The target is the divalent-cation tolerance protein CutA from an Opitutae bacterium.

Target sequence: MKHRIGIGITTCPDENAALEIVESLLRSNLIACGQVEGPLKSIYRWDGRLNRETEWKVTLKFKLSNLDDLGVKMREIHPYDVPQWVAWDAEASEEYGKWVDDPTEKG

Starting nanobody, numbered sequentially along the chain: QVQLQESGGGLVQAGGSLRLSCAASAAIFSRHTMGWYRQAPGKERAAAAAATRYGNTWAADSVKGRFTISRDNAKNTVYLQMNSLKPEDTAVYYCAAGFGSPGRDPYWGQGTQVTVSS

Predicted structure:
């Protein structure tokens, strides 16, 4: 049976906000790692208009059982009023998935 | 209809300080990240700082270290302490309830002018 992990994404107003989110979630032991990328263009329709904004994206990898706690913590630490939070499960290679489930290296 | 009320703007010399205040209704204040936006002459309105209901804060790189946002939940009031002011900080400052993307329309205040002279 292949290993399943959580993947989650959000966007932030700048790189420092993104880094602070990843570091806070690591300190809370809710994620195994986070990747920050940007700047990126966010394009969306709002009030009948196309909007363009520059944002930074965060991608998180986490133990699936942490999903609900991670969502709560994300809402608490994210600077946006209604932050993006989209998560799904994914197949991971066996060794990587085991690390995601216990990134502290078995102490 | 005005649901947010700014105060504290004015004229100040470069290097000086001002403190802006924004009072909001309890219903709006309790449900939103409160923010300060500014619009310099000829520019689009841009977010300067935000404070979440959970006590976290954000500030744009252009003002980080100089501007500090805080909120007093008992008074439904958010503050912007602006230190080490520069002429480029000259703008109309708007209080807002709401911050983020997609661009949800915040509730806006009327704005207060800040002018920094050299």
């Amino acid at each position: 049976m292949k290993h399943r992990i959580g993947i989650g994404i959000t966007t932030c107003p700048d790189e420092n906000a993104a880094l602070e989110i990843v570091e806070s979630l690591l300190r809370s032991n809710l994620i195994a790692c986070g990747q920050v990328e940007g700047p990126l263009k966010s394009i969306y329709r709002w009030d009948g208009r196309l909007n363009r904004e520059t944002e930074w994206k965060v991608t998180l990898k986490f133990k699936l059982s942490n999903l609900d706690d991670l969502g709560v913590k994300m809402r608490e630490i994210h600077p946006y009023d209604v932050p993006q939070w989209v998560a799904w499960d994914a197949e991971a290679s066996e060794e990587y998935g085991k690390w995601v489930d216990d990134p502290t290296e078995k102490g | 209809q005005v649901q947010l009320q700014e105060s504290g703007g004015g004229l100040v010399q470069a290097g000086g300080s001002l403190r802006l205040s924004c009072a909001a209704s309890a219903a709006i204040f309790s449900r939103h990240t409160m923010g300060w936006y500014r619009q310099a002459p000829g520019k689009e309105r841009a977010a300067a700082a935000a404070a979440t209901r959970y006590g976290n804060t954000w500030a744009a790189d252009s003002v980080k270290g100089r501007f500090t946002i805080s909120r007093d939940n008992a008074k439904n009031t958010v503050y912007l302490q602006m230190n080490s002011l520069k002429p480029e900080d000259t703008a109309v400052y708007y209080c807002a309830a709401g911050f983020g993307s997609p661009g949800r329309d915040p509730y806006w205040g009327q704005g207060t002018q800040v002018t920094v002279s050299s």

All structures here are computed, and each effect on binding is a prediction from how a model judges the interface, not a measurement.

The first mutant is H32N/R104Y. In the starting binder, H32 of CDR1 hydrogen-bonds to the target's D81, and R104 of CDR3 rests against the target's W46. What the pair is predicted to do to binding is weaken it greatly. The model cannot place this mutant reliably, so the fault cannot be traced to either change. The starting design remains the baseline.

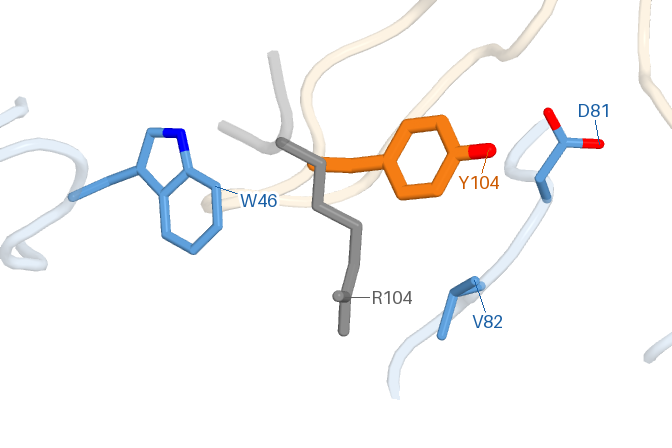
R104Y near the target's W46, D81 and V82, with the old side chain gray, the new one orange and target residues blue. The close-ups each come from a single predicted structure, whose polar contacts are dashed; the description keeps to bonds found in a majority of the models.

T52N/P102R alters T52 in CDR2, which lies against the target's P79, and P102 in CDR3, which lies against its Y44. Given these changes, the model expects improved binding, and the mutant becomes the baseline. N52 hydrogen-bonds to the target backbone at E76 and H78, where a helix gives way to a loop. R102 keeps the Y44 contact and adds a salt bridge to the target's E55. Elsewhere, the binder's K64 pairs with the target's E20, while its G103 loses a backbone hydrogen bond to W46. Both new side chains supply polar partners that the target can use, and either could account for the gain.

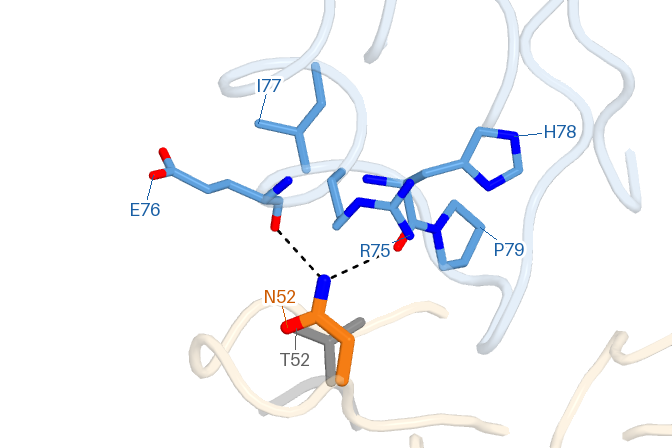
T52N beside target residues R75 to P79.

N52I/D105E replaces the asparagine that bonds to the target backbone, together with a CDR3 aspartate that touches the target's W46. As a result, much of the predicted affinity is lost. I52 finds no stable contact, and E105 sits near the target's like-charged D47. The binder's Y54 also loses touch with R75, and its F99 with P13. Isoleucine's side chain cannot form hydrogen bonds, so lost bonding and charge repulsion may both contribute.

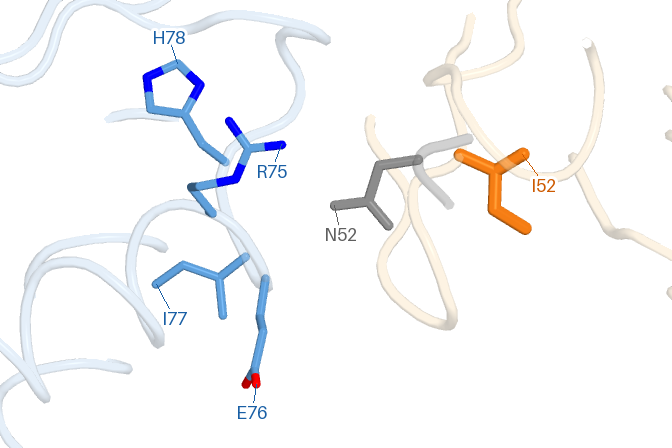
N52I beside target residues R75 to H78.

F99N changes a CDR3 residue whose ring nestles among the target's P13, P79 and Y80 and whose backbone bonds to that of D81. When binding is modelled for this mutant, the result is a large loss relative to the baseline, with no dependable bound structure. Because the change stands alone, it shows that position 99 matters. A small polar amide probably cannot replace a phenyl ring against prolines and a tyrosine.

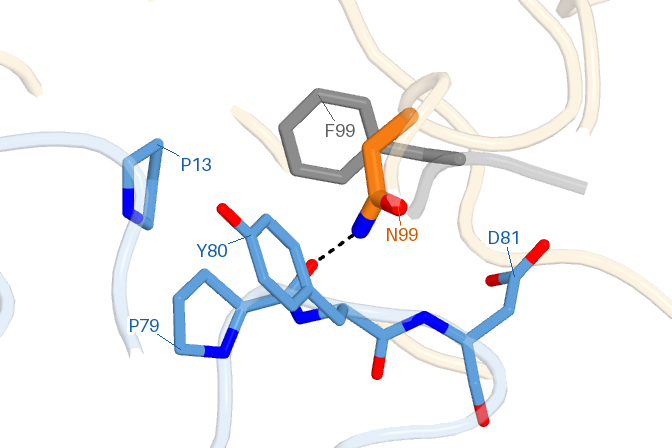
F99N with the target's P13, P79, Y80 and D81.

In G98K/G103Y, two CDR3 glycines acquire large side chains. G98 only grazes the target's D81, and G103 its W46. With the binder so modified, its predicted affinity falls sharply, and the model settles on no convincing complex. Glycine permits tight turns and close approaches, so one or both positions may need its flexibility or small size.

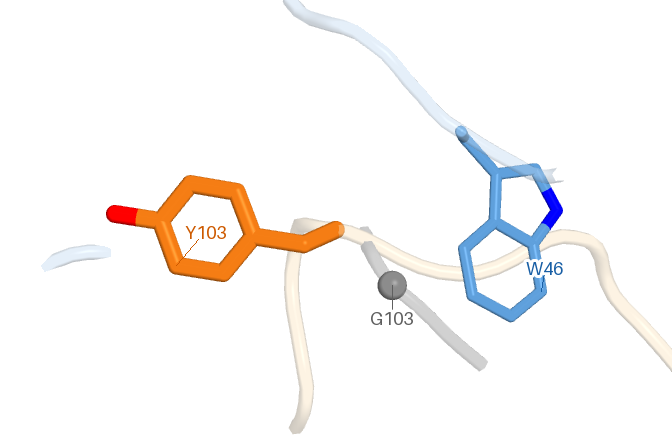
G103Y near the target's W46, with the mutant laid onto the earlier design's pose.

Y54K/R102Y removes a CDR2 tyrosine that lies along the target's helical R75 and E76, and the arginine that contacts its Y44 and E55. When these changes are put into the binder, predicted affinity roughly holds, and the baseline is kept. K54 still touches E76 and Y102 still touches Y44, but the R75 contact and the E55 salt bridge are gone. Neither seems indispensable, although a gain at one position could mask a loss at the other.

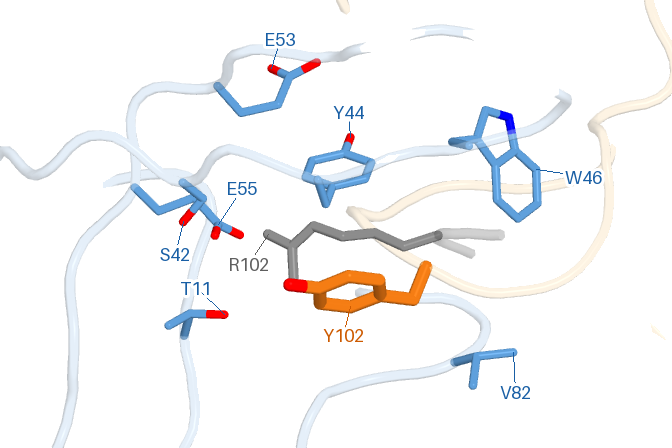
R102Y among target residues including Y44, W46, E53 and E55.

F99Y/R104K makes conservative changes in CDR3. In the baseline, F99 sits against the target's P13, P79 and Y80, and R104 now forms a salt bridge with its D81. The predicted effect is to weaken binding. Y99 retains the contacts of phenylalanine, whereas K104 gives up the salt bridge and only brushes W46. The lost ion pair is the more visible explanation, since lysine is shorter than arginine and bonds in fewer directions, but the added hydroxyl at 99 may also carry a cost.

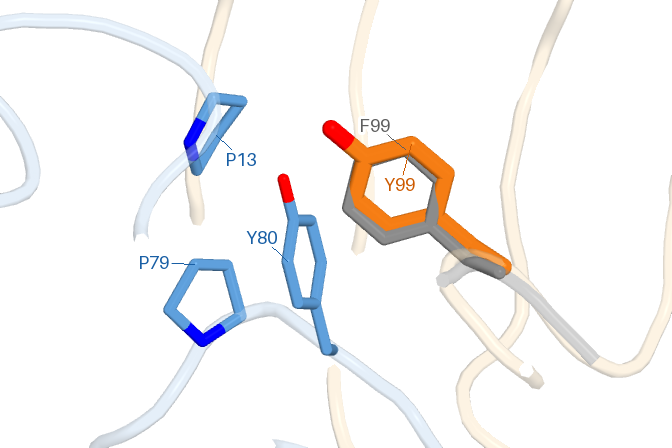
F99Y with the target's P13, P79 and Y80.

T33H/R102Y pairs the tyrosine at 102, in place of the arginine contacting the target's Y44 and E55, with a change in CDR1. There T33 touches the target's D81 and bonds to it through the backbone. For this mutant the model expects diminished binding. H33 keeps those contacts and adds a hydrogen bond to the backbone of Y80. Y102 touches Y44, Y80 and P83 and bonds to E55 and the V82 backbone, while the binder's G100 gains backbone bonds to D81 and V82. Against this, the binder's K64 parts from E20 and its F99 from P13. The contacts do not readily explain the decline, though the tolerance of R102Y alongside Y54K casts some suspicion on T33H.

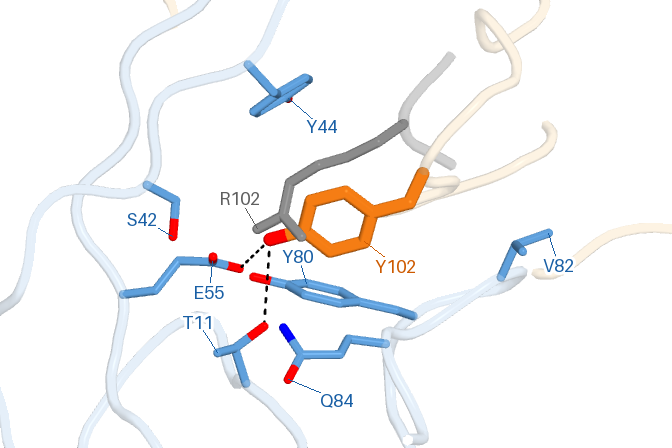
R102Y among target residues including Y44, E55, Y80 and V82.

G100A adds a methyl group to a CDR3 glycine that has only glancing contact with the target's Y80 and V82. As a result, predicted affinity is gained, and this mutant becomes the baseline. A100 packs against Y80, the binder's T33 bonds to the Y80 backbone, and its R104 reaches V82. The binder gives up links from H32 to D81, D61 to N16 and K64 to E20, which suggests that they are dispensable. The methyl probably fills a small gap and may also steady the loop.

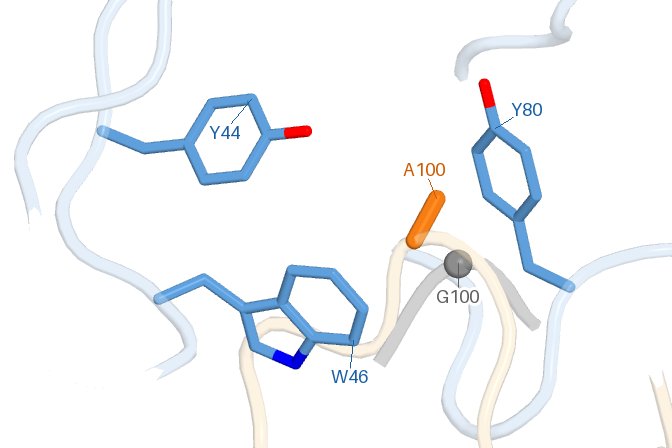
G100A with the target's Y44, W46 and Y80.

A100K/P106I lengthens the side chain that meets the target's Y80 and replaces a CDR3 proline touching its W46 and D47. Modelled binding shows a gain over the baseline, and both changes are carried forward. K100 lies along Y80, forms a salt bridge with the target's E53 and bonds backbone to backbone with V82. I106 keeps the W46 contact. The binder's S101 gains a hydrogen bond to D81, while its T33 loses the one to Y80. Lysine appears well suited here, offering a hydrocarbon stem to the ring and a positive tip to the glutamate, although its share of the gain cannot be separated from that of I106.

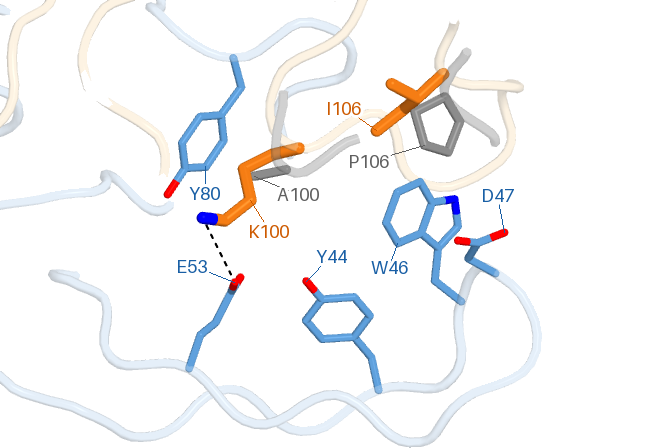
A100K and P106I with the target's Y44, W46, D47, E53 and Y80.

N52D/N56I replaces two CDR2 asparagines. N52 bonds to the target backbone at E76 and H78, while N56 bonds to it at E76 and touches I77. Through these changes, predicted affinity falls steeply, and no reliable complex emerges. The end of a helix exposes carbonyl oxygens that need hydrogen-bond donors. Neither new side chain is a donor, which probably leaves those oxygens without partners.

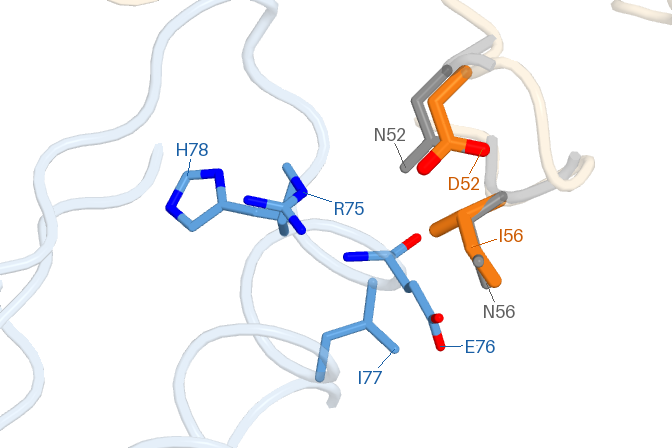
N52D and N56I beside target residues R75 to H78, with the mutant laid onto the earlier design's pose.

K100Y/R102G removes two positive charges from CDR3. K100 contacts the target's E53, Y80 and V82, and R102 lies against its Y44 while now pairing with both E53 and E55. With these changes in the binder, predicted affinity drops far. Y100 bonds to D81 and touches V82, and G102 scarcely reaches Y44. The binder's S101 loses its bonds to W46 and D81, and its I106 leaves W46. New contacts from the binder's H32 to D81 and W58 to D14 do not compensate. Abandoning the target's glutamates and loosening the hold on its aromatic residues are the likely causes.

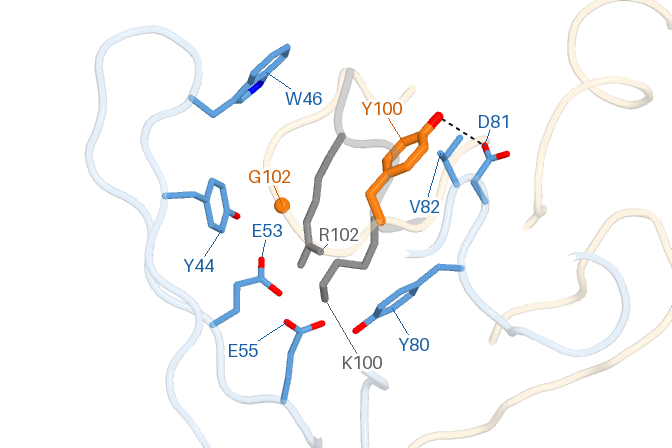
K100Y and R102G among target residues including Y44, E53, E55, D81 and V82.

N52T/N56L restores the original threonine at 52 and puts leucine at 56, replacing the amides that bond to the target backbone around E76. What this does to predicted binding is weaken it. T52 rests on the target's P79 and L56 on H78 and P79, but the CDR2 bonds to that backbone disappear, as does the bond from the binder's S101 to W46. Nonpolar contact seems an incomplete substitute for hydrogen bonding here.

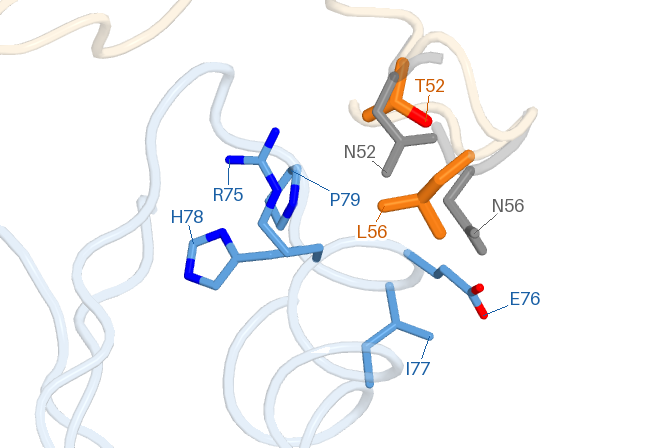
N52T and N56L beside target residues R75 to P79.

T33Y/K100Y puts tyrosines in place of the threonine next to the target's D81 and the lysine that spans its Y80 and E53. Given these changes, the model expects greatly diminished binding and offers no trustworthy pose. The salt bridge from position 100 is necessarily lost, and the rings may crowd the target loop. Both mutants containing K100Y fare poorly, as do both with a ring at 33, but each carries a second change.

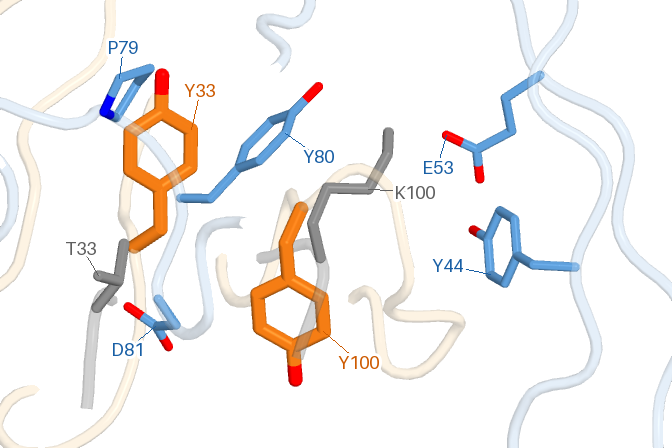
K100Y and T33Y with the target's Y44, E53, P79, Y80 and D81.

S101D/G103Q alters a CDR3 serine that bonds to the target's D81 and, through its backbone, to W46, along with the glycine that skims W46. As a result, predicted affinity is lost. D101 places a negative charge against D81, and Q103 makes only marginal contact with W46 and V82. The binder's H32 comes to touch D81, but its K100 loses the backbone bond to V82 and its I106 leaves W46. Repulsion probably shifts the loop, and losing the glycine may add strain.

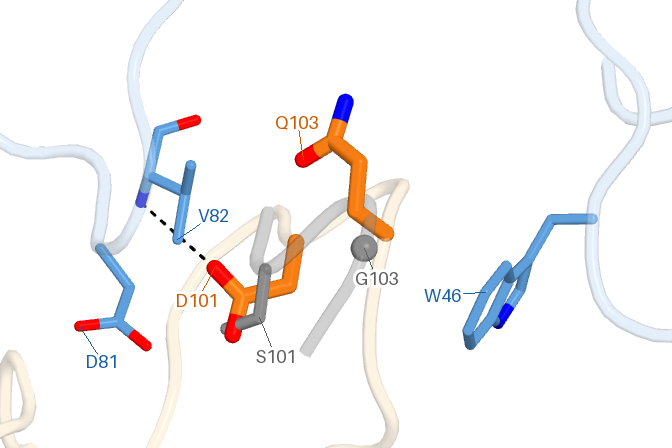
S101D and G103Q with the target's W46, D81 and V82.

N56D alone changes the CDR2 amide that bonds to the backbone of the target's E76 and touches I77. Modelled binding shows a large loss relative to the baseline, and the mutant cannot be placed with confidence. Aspartate has nearly the shape of asparagine, so the cause is probably chemical: a donor becomes a negative charge facing a carbonyl oxygen, near an acidic residue. The milder decline with uncharged leucine at 56, albeit in a double mutant, fits this reading.

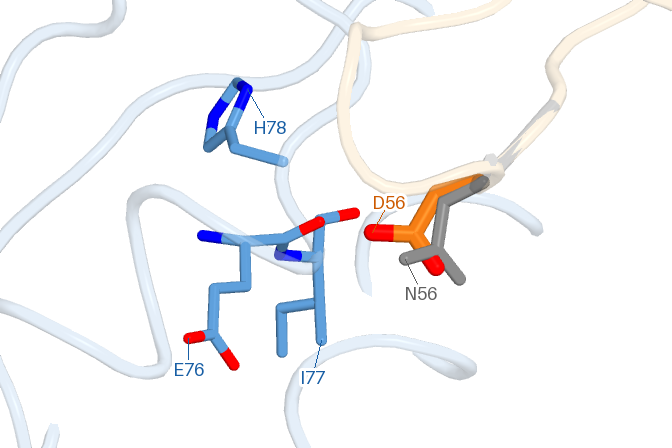
N56D beside the target's E76, I77 and H78, with the mutant laid onto the earlier design's pose.

W58N/R102Y replaces a CDR2 tryptophan that covers the target's P13 and P79 and bonds to D14, along with the arginine contacting its Y44, E53 and E55. With this pair, predicted affinity falls heavily, and no credible complex is found. R102Y had milder outcomes before, which points toward the loss of the broad indole ring. Those tests used an earlier baseline, however, so the attribution is uncertain.

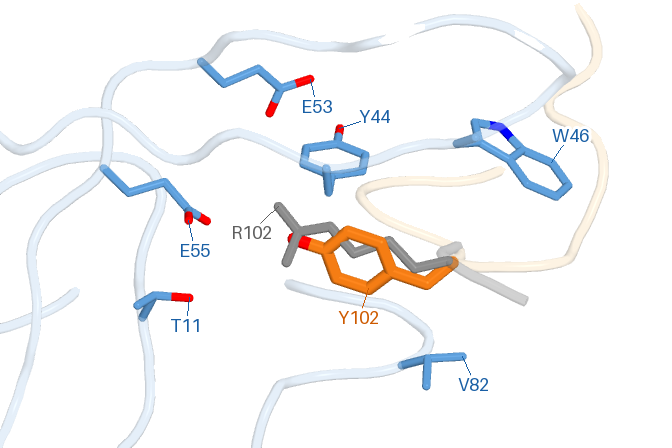
R102Y among target residues including Y44, W46, E53 and E55.

The best design is therefore the baseline established by A100K/P106I. It differs from the start by T52N/G100K/P102R/P106I, has a confidently modelled interface and is predicted to bind far better.

Final sequence: QVQLQESGGGLVQAGGSLRLSCAASAAIFSRHTMGWYRQAPGKERAAAAAANRYGNTWAADSVKGRFTISRDNAKNTVYLQMNSLKPEDTAVYYCAAGFKSRGRDIYWGQGTQVTVSS

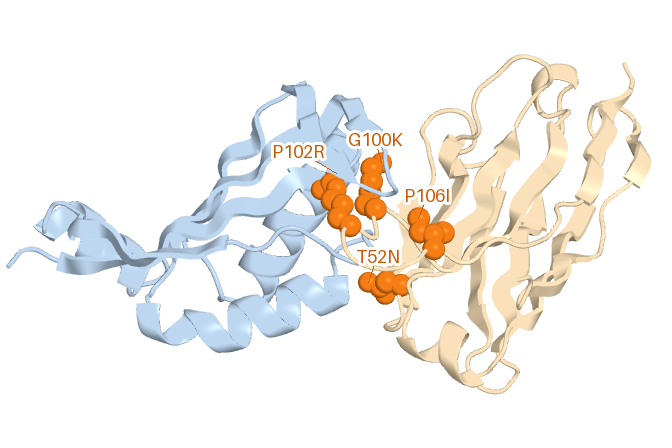
The whole final complex, with the target pale blue, the binder pale orange and the side chains that differ from the start as orange spheres.

The predictions favor a binder that grips the target's loop from H78 to V82 and the surfaces on either side. The patch formed by the target's P13, P79 and Y80 calls for aromatic rings, supplied by the binder's F99 and probably W58. The target backbone at E76 and H78 calls for neutral hydrogen-bond donors, with asparagine preferred at binder positions 52 and 56.

Toward the target's E53 and E55, the predictions favor long, positive side chains that can also lie against Y80 and Y44, as the binder's K100 and R102 do, although tyrosine at 102 is tolerated in one setting. The target's D81 is well served by the binder's T33, S101 and R104, and its W46 by nonpolar contact from I106.

The changes to avoid are acidic side chains near the target's E76, D81 or D47, and small polar replacements for the aromatic anchors. On the less certain evidence of paired changes, the predictions also disfavor nonpolar residues at binder positions 52 and 56, rings at 33 and 100, and large side chains in place of the glycines at 98 and 103.